A surface that mixes greasy side chains with charged ones poses a chemical problem: a partner must cover the hydrocarbon without stranding polar groups away from water. The plant protein BOLA2 presents such a surface, built from helices, strands and loops, to a 65-residue minibinder. Every structure and effect described here is computed, and none is measured.

Target sequence: MGVTKEQVESSLKSKMNPSHLEVIDTSGGCGASFAIEIVSEQFEGKRLLERHRLVNGALEEEMKEIHALSIKKALTPEQWKQQQEPEKSNTAA

Starting binder: DKKNRIEIYIFDDGVLFKIYNKNDRPYPFVIPKDEVFKEIEDGGNREEIYRDIKDIIEDIFRYIR

The predicted pose of the binder on its target:
Amino acid sequence: MGVTKEQVESSLKSKMNPSHLEVIDTSGGCGASFAIEIVSEQFEGKRLLERHRLVNGALEEEMKEIHALSIKKALTPEQWKQQQEPEKSNTAA
Amino acid sequence: DKKNRIEIYIFDDGVLFKIYNKNDRPYPFVIPKDEVFKEIEDGGNREEIYRDIKDIIEDIFRYIR
Repeated sequence: MGVTKEQVESSLKSKMNPSHLEVIDTSGGCGASFAIEIVSEQFEGKRLLERHRLVNGALEEEMKEIHALSIKKALTPEQWKQQQEPEKSNTAA
Repeated sequence: DKKNRIEIYIFDDGVLFKIYNKNDRPYPFVIPKDEVFKEIEDGGNREEIYRDIKDIIEDIFRYIR
């Protein structure tokens, strides 16, 4: 397959400087599909889809060989902190 | 010959885009509806969101060729 979980992690770490990063192989062990949770200050001031663009760009080389990439979370450290709290209320408003 | 195509699936909580290259290899991405609405309330507008979607699609087509 040519792309490992560690390669995806390394590229994201070097390009996005995340404060939290989780990469999950979703292809049943083949290394062809990954789900990503990433928290980075670089998302500050970026709209949701701009954040997805940054992640996709960071993985440009890996995308040539992987078959699917799912971005489960692309958050700032502030948003990540809010999700950790039991009183997250964006939908309660 | 399906060089580049997009399938769009609309769900109650989001939109799924399946982007295909010339080898018919799907690349799915999902836009959560709640997060888009939150960005509109925070000062974003629909034109910027539409442009962002277009840019993502174009980037993905370049990457998965």

Each round mutates the binder and is compared with the parent sequence, the best design up to that point.

## Round 1: positions 25, 31 and 59

Q: What does R25N+I31D+D59E do to the starting binder?

A: Predicted affinity decreases. In the parent sequence, R25 rests against target H67, I31 covers target L49, and D59 forms a salt bridge with target R53. The variant cannot be placed reliably. A charge beside leucine is a plausible liability, but the mutations are not separated.

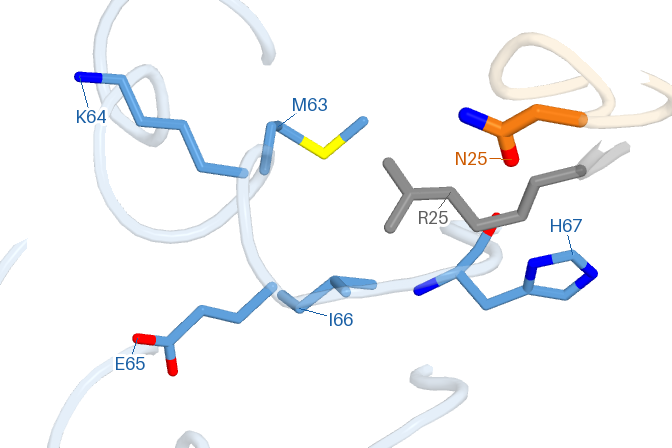
R25N near target M63 to H67, with the old side chain gray, the new one orange and target residues blue. Throughout, dashed lines are the polar contacts of just the one model drawn; some don't hold up in repeat predictions, and the text doesn't count them.

## Round 2: position 59

Q: And D59E alone?

A: It is predicted to weaken binding, and the binding mode becomes uncertain. Glutamate keeps the charge but adds a methylene, so pairing with target R53 may depend on length too.

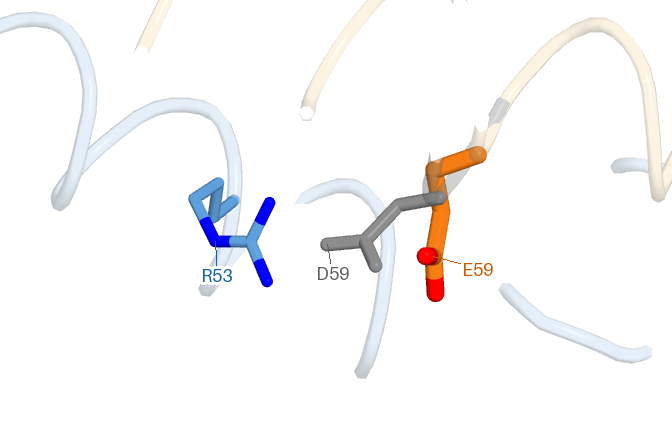
D59E beside target R53.

## Round 3: positions 26, 35 and 48

Q: How does P26F+E35K+E48K fare?

A: It underperforms in silico, with no dependable placement. P26 only grazes target H67, but E35 lies against target L48 and E48 pairs with target R47. Reversing both charges near that arginine could introduce repulsion.

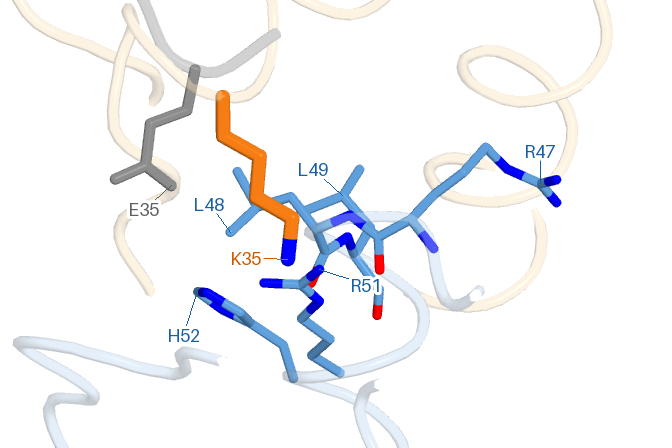
E35K, overlaid on the parent's pose, near target R47, L48, L49, R51 and H52.

## Round 4: positions 31 and 48

Q: What follows from I31S+E48R?

A: Predicted affinity falls, and the complex is again ill defined. Serine offers target L49 little hydrocarbon, while arginine cannot replace the acid paired with target R47. Either could be responsible.

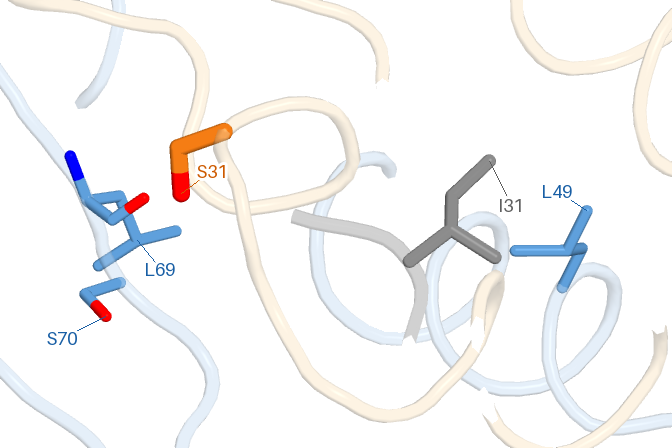
I31S, overlaid on the parent's pose, near target L49, L69 and S70.

## Round 5: positions 25 and 63

Q: What about R25K+Y63P?

A: The pair is predicted to impair binding and yields no trustworthy arrangement. Y63, on the binder's second helix, lies across target N56, G57, E60 and M63. Proline removes that ring and tends to disrupt helices, making it the likelier cause.

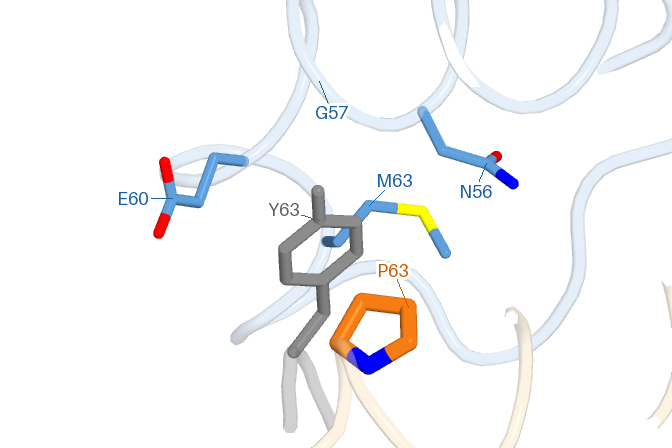
Y63P facing target N56, G57, E60 and M63.

## Round 6: position 25

Q: Does R25I change anything?

A: Predicted affinity stays about level, and the parent sequence is retained. Isoleucine makes no lasting target contact, suggesting that the arginine's contact with target H67 contributes little.

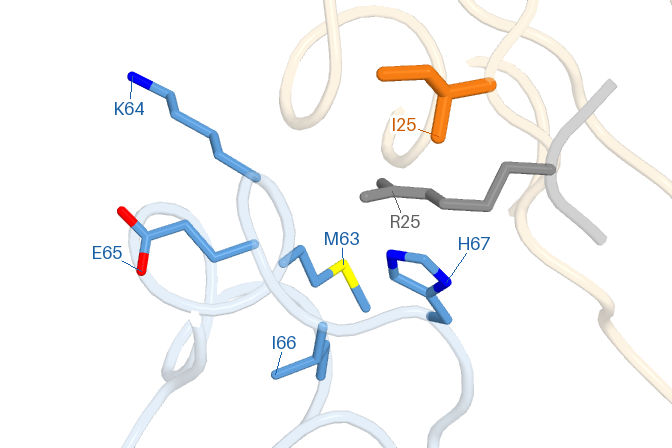
R25I near target M63 to H67.

## Round 7: positions 38 and 53

Q: Where does K38M+I53T lead?

A: The variant underperforms in silico and finds no convincing position. K38 has no regular target partner, whereas I53 meets target L49. Smaller, more polar threonine may cover that leucine poorly.

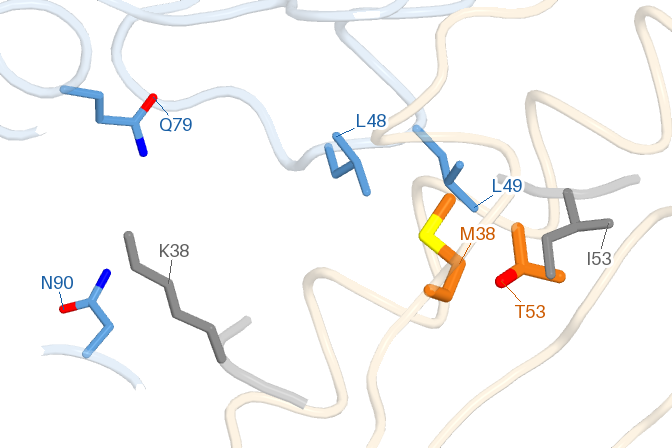
K38M+I53T, overlaid on the parent's pose, with target L48, L49, Q79 and N90.

## Round 8: position 28

Q: What happens with P28D, in the binder's third strand?

A: Predicted affinity increases sharply, and this becomes the parent sequence. P28 simply leans on target A68, whereas D28 forms backbone-to-backbone hydrogen bonds with target H67 and L69. Proline lacks an amide hydrogen, so its removal probably allows strand pairing, and the acid itself may be secondary. Nearby, P26 takes over from R25 against target H67, and Y27 leaves target L69.

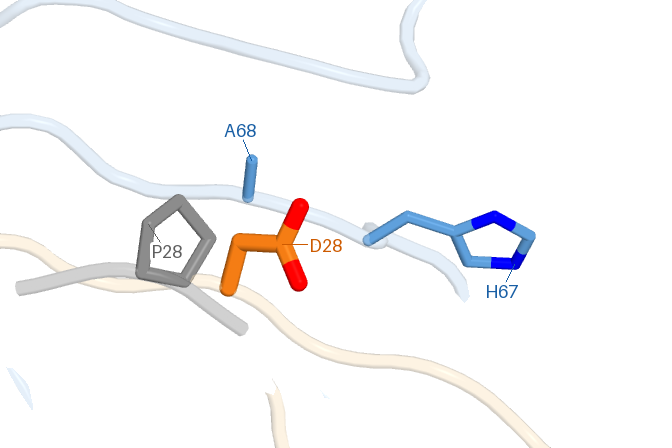
P28D beside target H67 and A68.

## Round 9: position 53

Q: How does I53Q compare?

A: It is predicted to weaken binding severely, leaving no credible complex. I53 now only brushes target L49, so that contact hardly explains the drop. A polar amide may also disturb the binder's own packing.

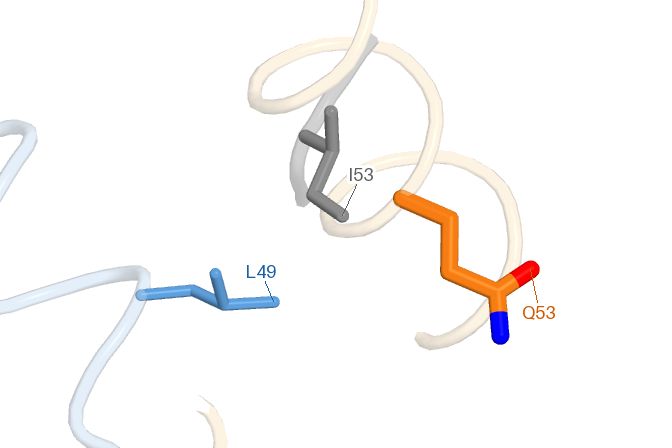
I53Q near target L49.

## Round 10: positions 26, 29 and 35

Q: What does P26R+F29Y+E35H bring?

A: It outperforms in silico, and all three mutations carry forward. R26 makes a backbone hydrogen bond to target H67, where proline only packed. F29 merely skims target L69, but Y29 packs against it and adds a hydroxyl, hydrogen bonding to target H52 and N56. H35 keeps the contact with target L48, reaches target I71 and K72, and hydrogen bonds to target H52 and the K72 backbone.

V30 also pairs its backbone with target L69, and E39 gains a salt bridge to target R47. Rings with polar groups seem to suit this mixed patch, though the credit cannot be divided.

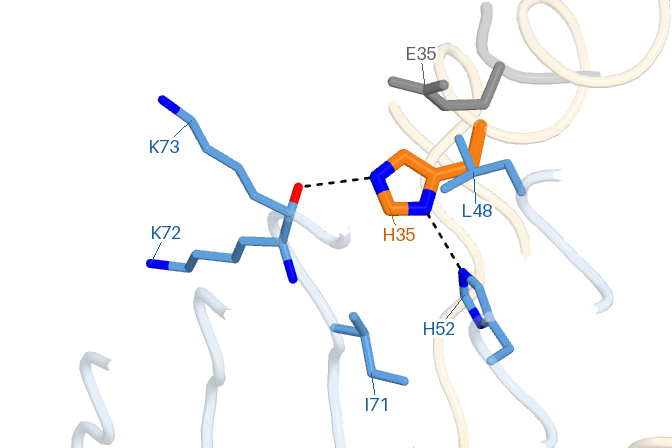
E35H among target L48, H52, I71, K72 and K73.

## Round 11: positions 53 and 56

Q: What comes of I53F+I56V, on the second helix?

A: The pair is predicted to improve binding and is kept. F53 still meets target L49, while the smaller V56 retains target L49 and R53 but releases H52. V30 gains a backbone hydrogen bond to target S70, although H35 and E39 lose some contacts. Redistributing hydrophobic bulk may improve the fit.

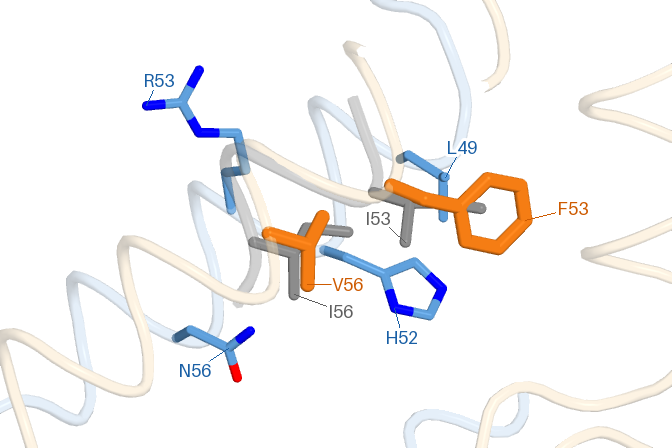
I53F+I56V facing target L49, H52, R53 and N56.

## Round 12: positions 27, 55 and 60

Q: What is the effect of Y27W+D55W+I60W?

A: Predicted affinity decreases steeply. W27 gains a hydrogen bond to the backbone of target I66, but W55 forfeits the salt bridge to target R53, and W60 scarcely reaches target M63, which I60 packs against. V30 also loses target S70. The lost charge and added bulk may both contribute.

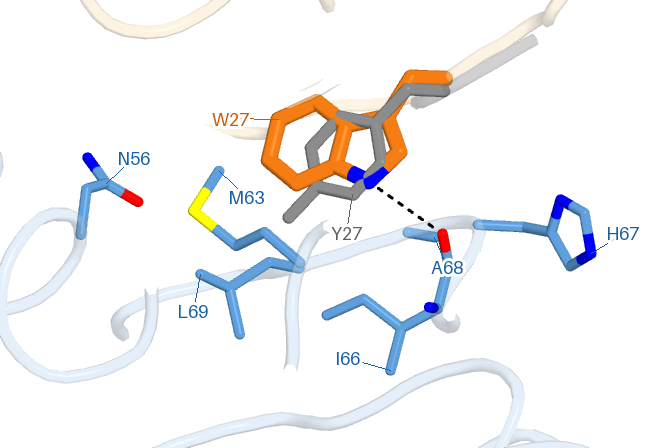
Y27W with target N56, M63, I66, H67, A68 and L69.

## Round 13: positions 38 and 60

Q: And K38V+I60V?

A: It underperforms badly in silico, with no well-defined complex. In the parent sequence, K38 now lies against target L48 and I60 against target M63. Valine may be too short at either position.

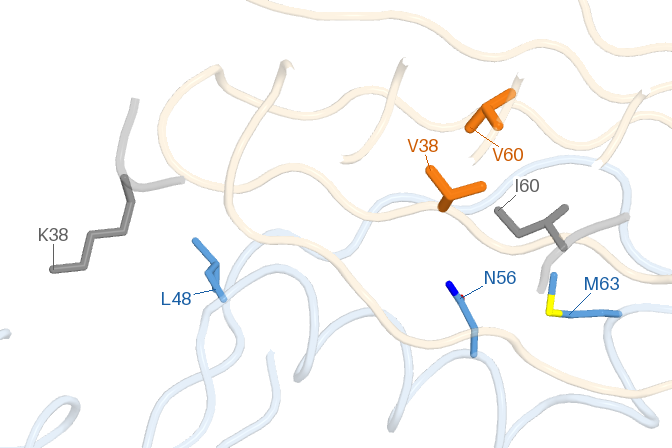
K38V+I60V, overlaid on the parent's pose, with target L48, N56 and M63.

## Round 14: positions 25 and 43

Q: How does R25K+G43Q perform?

A: It is predicted to strengthen binding and becomes the parent sequence. R25 by now hydrogen bonds to the backbone of target M63, K64 and I66, whereas K25 only grazes K64. In a binder loop, Q43 packs against target R47, which glycine hardly reaches. That contact may help, but E39 loses its salt bridge and I60 its packing, so the contacts do not fully explain the gain.

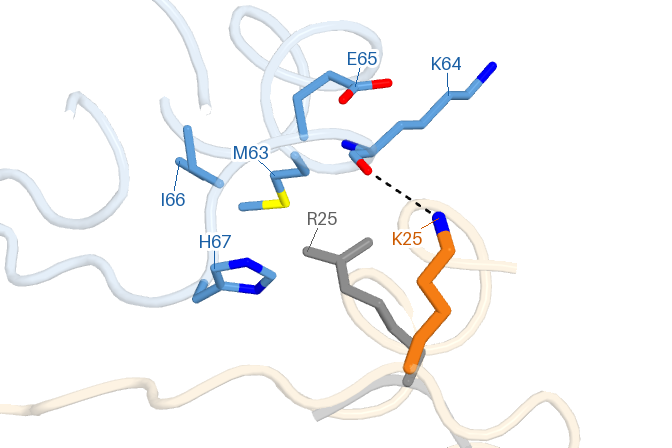
R25K near target M63 to H67.

## Round 15: positions 25 and 59

Q: What does K25R+D59E do?

A: Predicted affinity declines. R25 recovers hydrogen bonds to the backbone of target M63 and K64, and E59 keeps the salt bridge to target R53. However, I31 leaves target L49 and P32 leaves target K72. Given round 2, glutamate is the likelier cause, perhaps by shifting the binder.

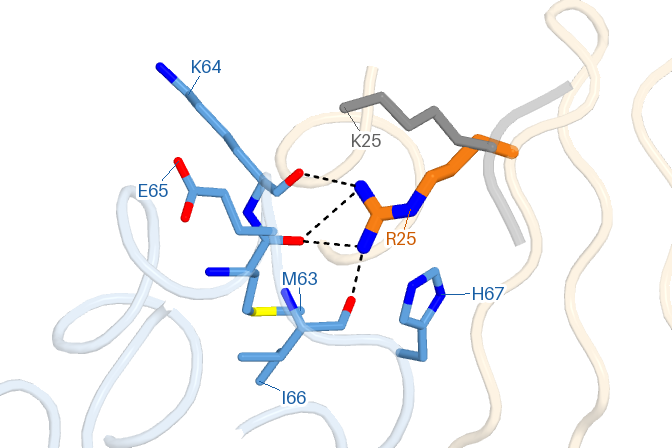
K25R near target M63 to H67.

## Round 16: positions 26 and 59

Q: What about R26V+D59N?

A: Together they are predicted to impair binding. Position 26 hardly meets target H67 before or after. Asparagine resembles aspartate in size but is neutral, and the salt bridge to target R53 dwindles to a faint contact. Position 59 seems to need both charge and short reach.

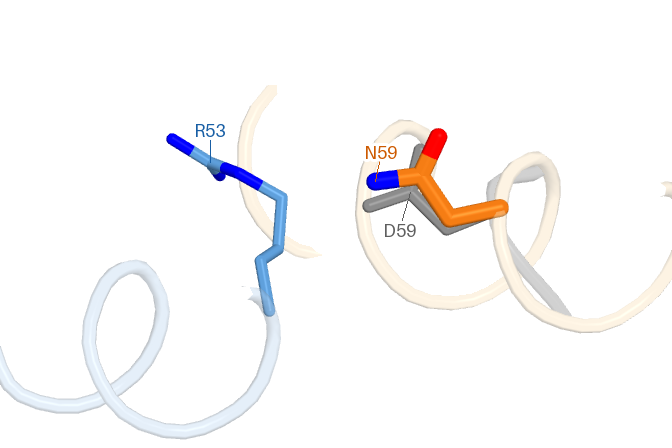
D59N beside target R53.

## Round 17: positions 20 and 27

Q: Where does Y20I+Y27L lead?

A: Predicted affinity increases, and both mutations are kept. Position 20, in the second strand, has no consistent target contact either way. L27 retains target M63 and I66 but gives up the tyrosine's contacts with target H67 and A68. I60 returns to target M63, while I31 leaves target L49. A compact side chain may fit better, though an internal effect of I20 remains possible.

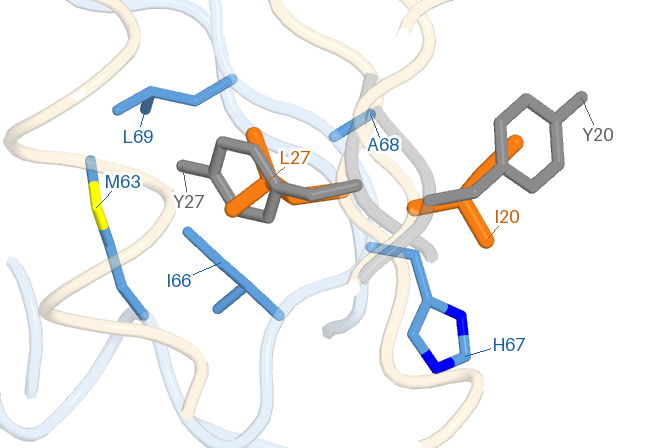
Y20I+Y27L, with target M63, I66, H67, A68 and L69.

## Round 18: positions 35 and 52

Q: What follows from H35E+D52S?

A: The pair is predicted to weaken binding greatly. E35 still hydrogen bonds to target H52 but loses the histidine's contacts with target L48 and K72. S52 stays against target L49, without the salt bridge to target R47. Both losses plausibly matter.

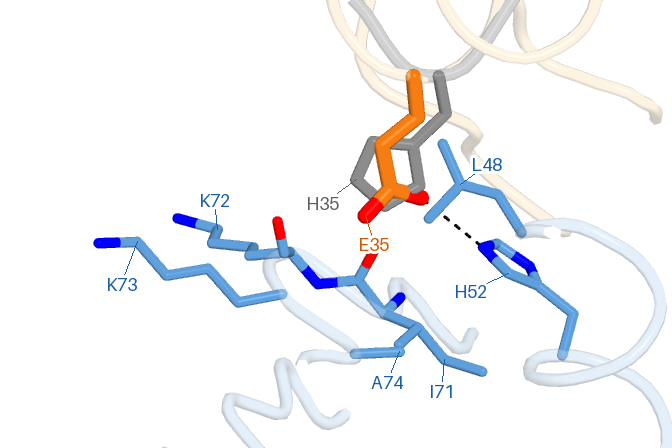
H35E with target L48, H52 and I71 to A74.

## What the target wants

The best design comes from round 17 and carries Y20I+R25K+P26R+Y27L+P28D+F29Y+E35H+G43Q+I53F+I56V. It far outperforms the starting binder in silico, with a confidently modelled interface.

Final binder: DKKNRIEIYIFDDGVLFKIINKNDKRLDYVIPKDHVFKEIEDQGNREEIYRDFKDVIEDIFRYIR

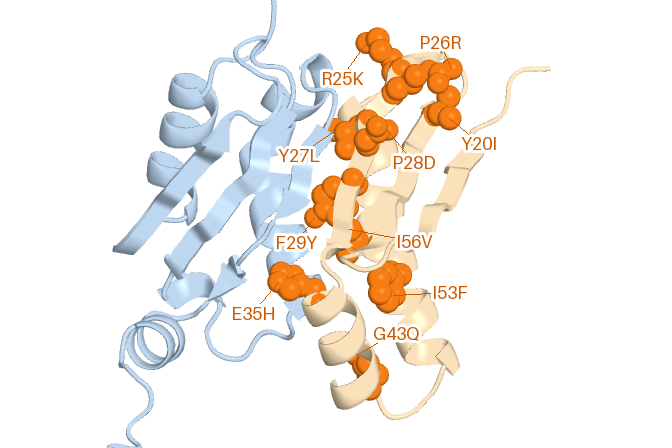
The final complex, with the target pale blue, the binder pale orange and side chains that differ from the start as orange spheres.

Above all, the predictions favor a strand whose backbone, at binder positions 28 and 30, pairs with target H67, L69 and S70. Beside it they favor rings that can hydrogen bond, with Y29 and H35 both engaging target H52.

Target L49 is best met by hydrophobic side chains such as F53 and V56, and target M63 by L27, I60 and Y63. Around these patches, the predictions favor aspartates: D52 for target R47, and D55 and D59 for target R53. Many of these preferences come from combined mutations, so they remain tentative.

The clearest things to avoid are proline at binder position 28, a polar side chain at 53, and a longer or neutral replacement for D59. With less certainty, the predictions also disfavor proline at 63, tryptophan or valine at 60, and glutamate or lysine at 35.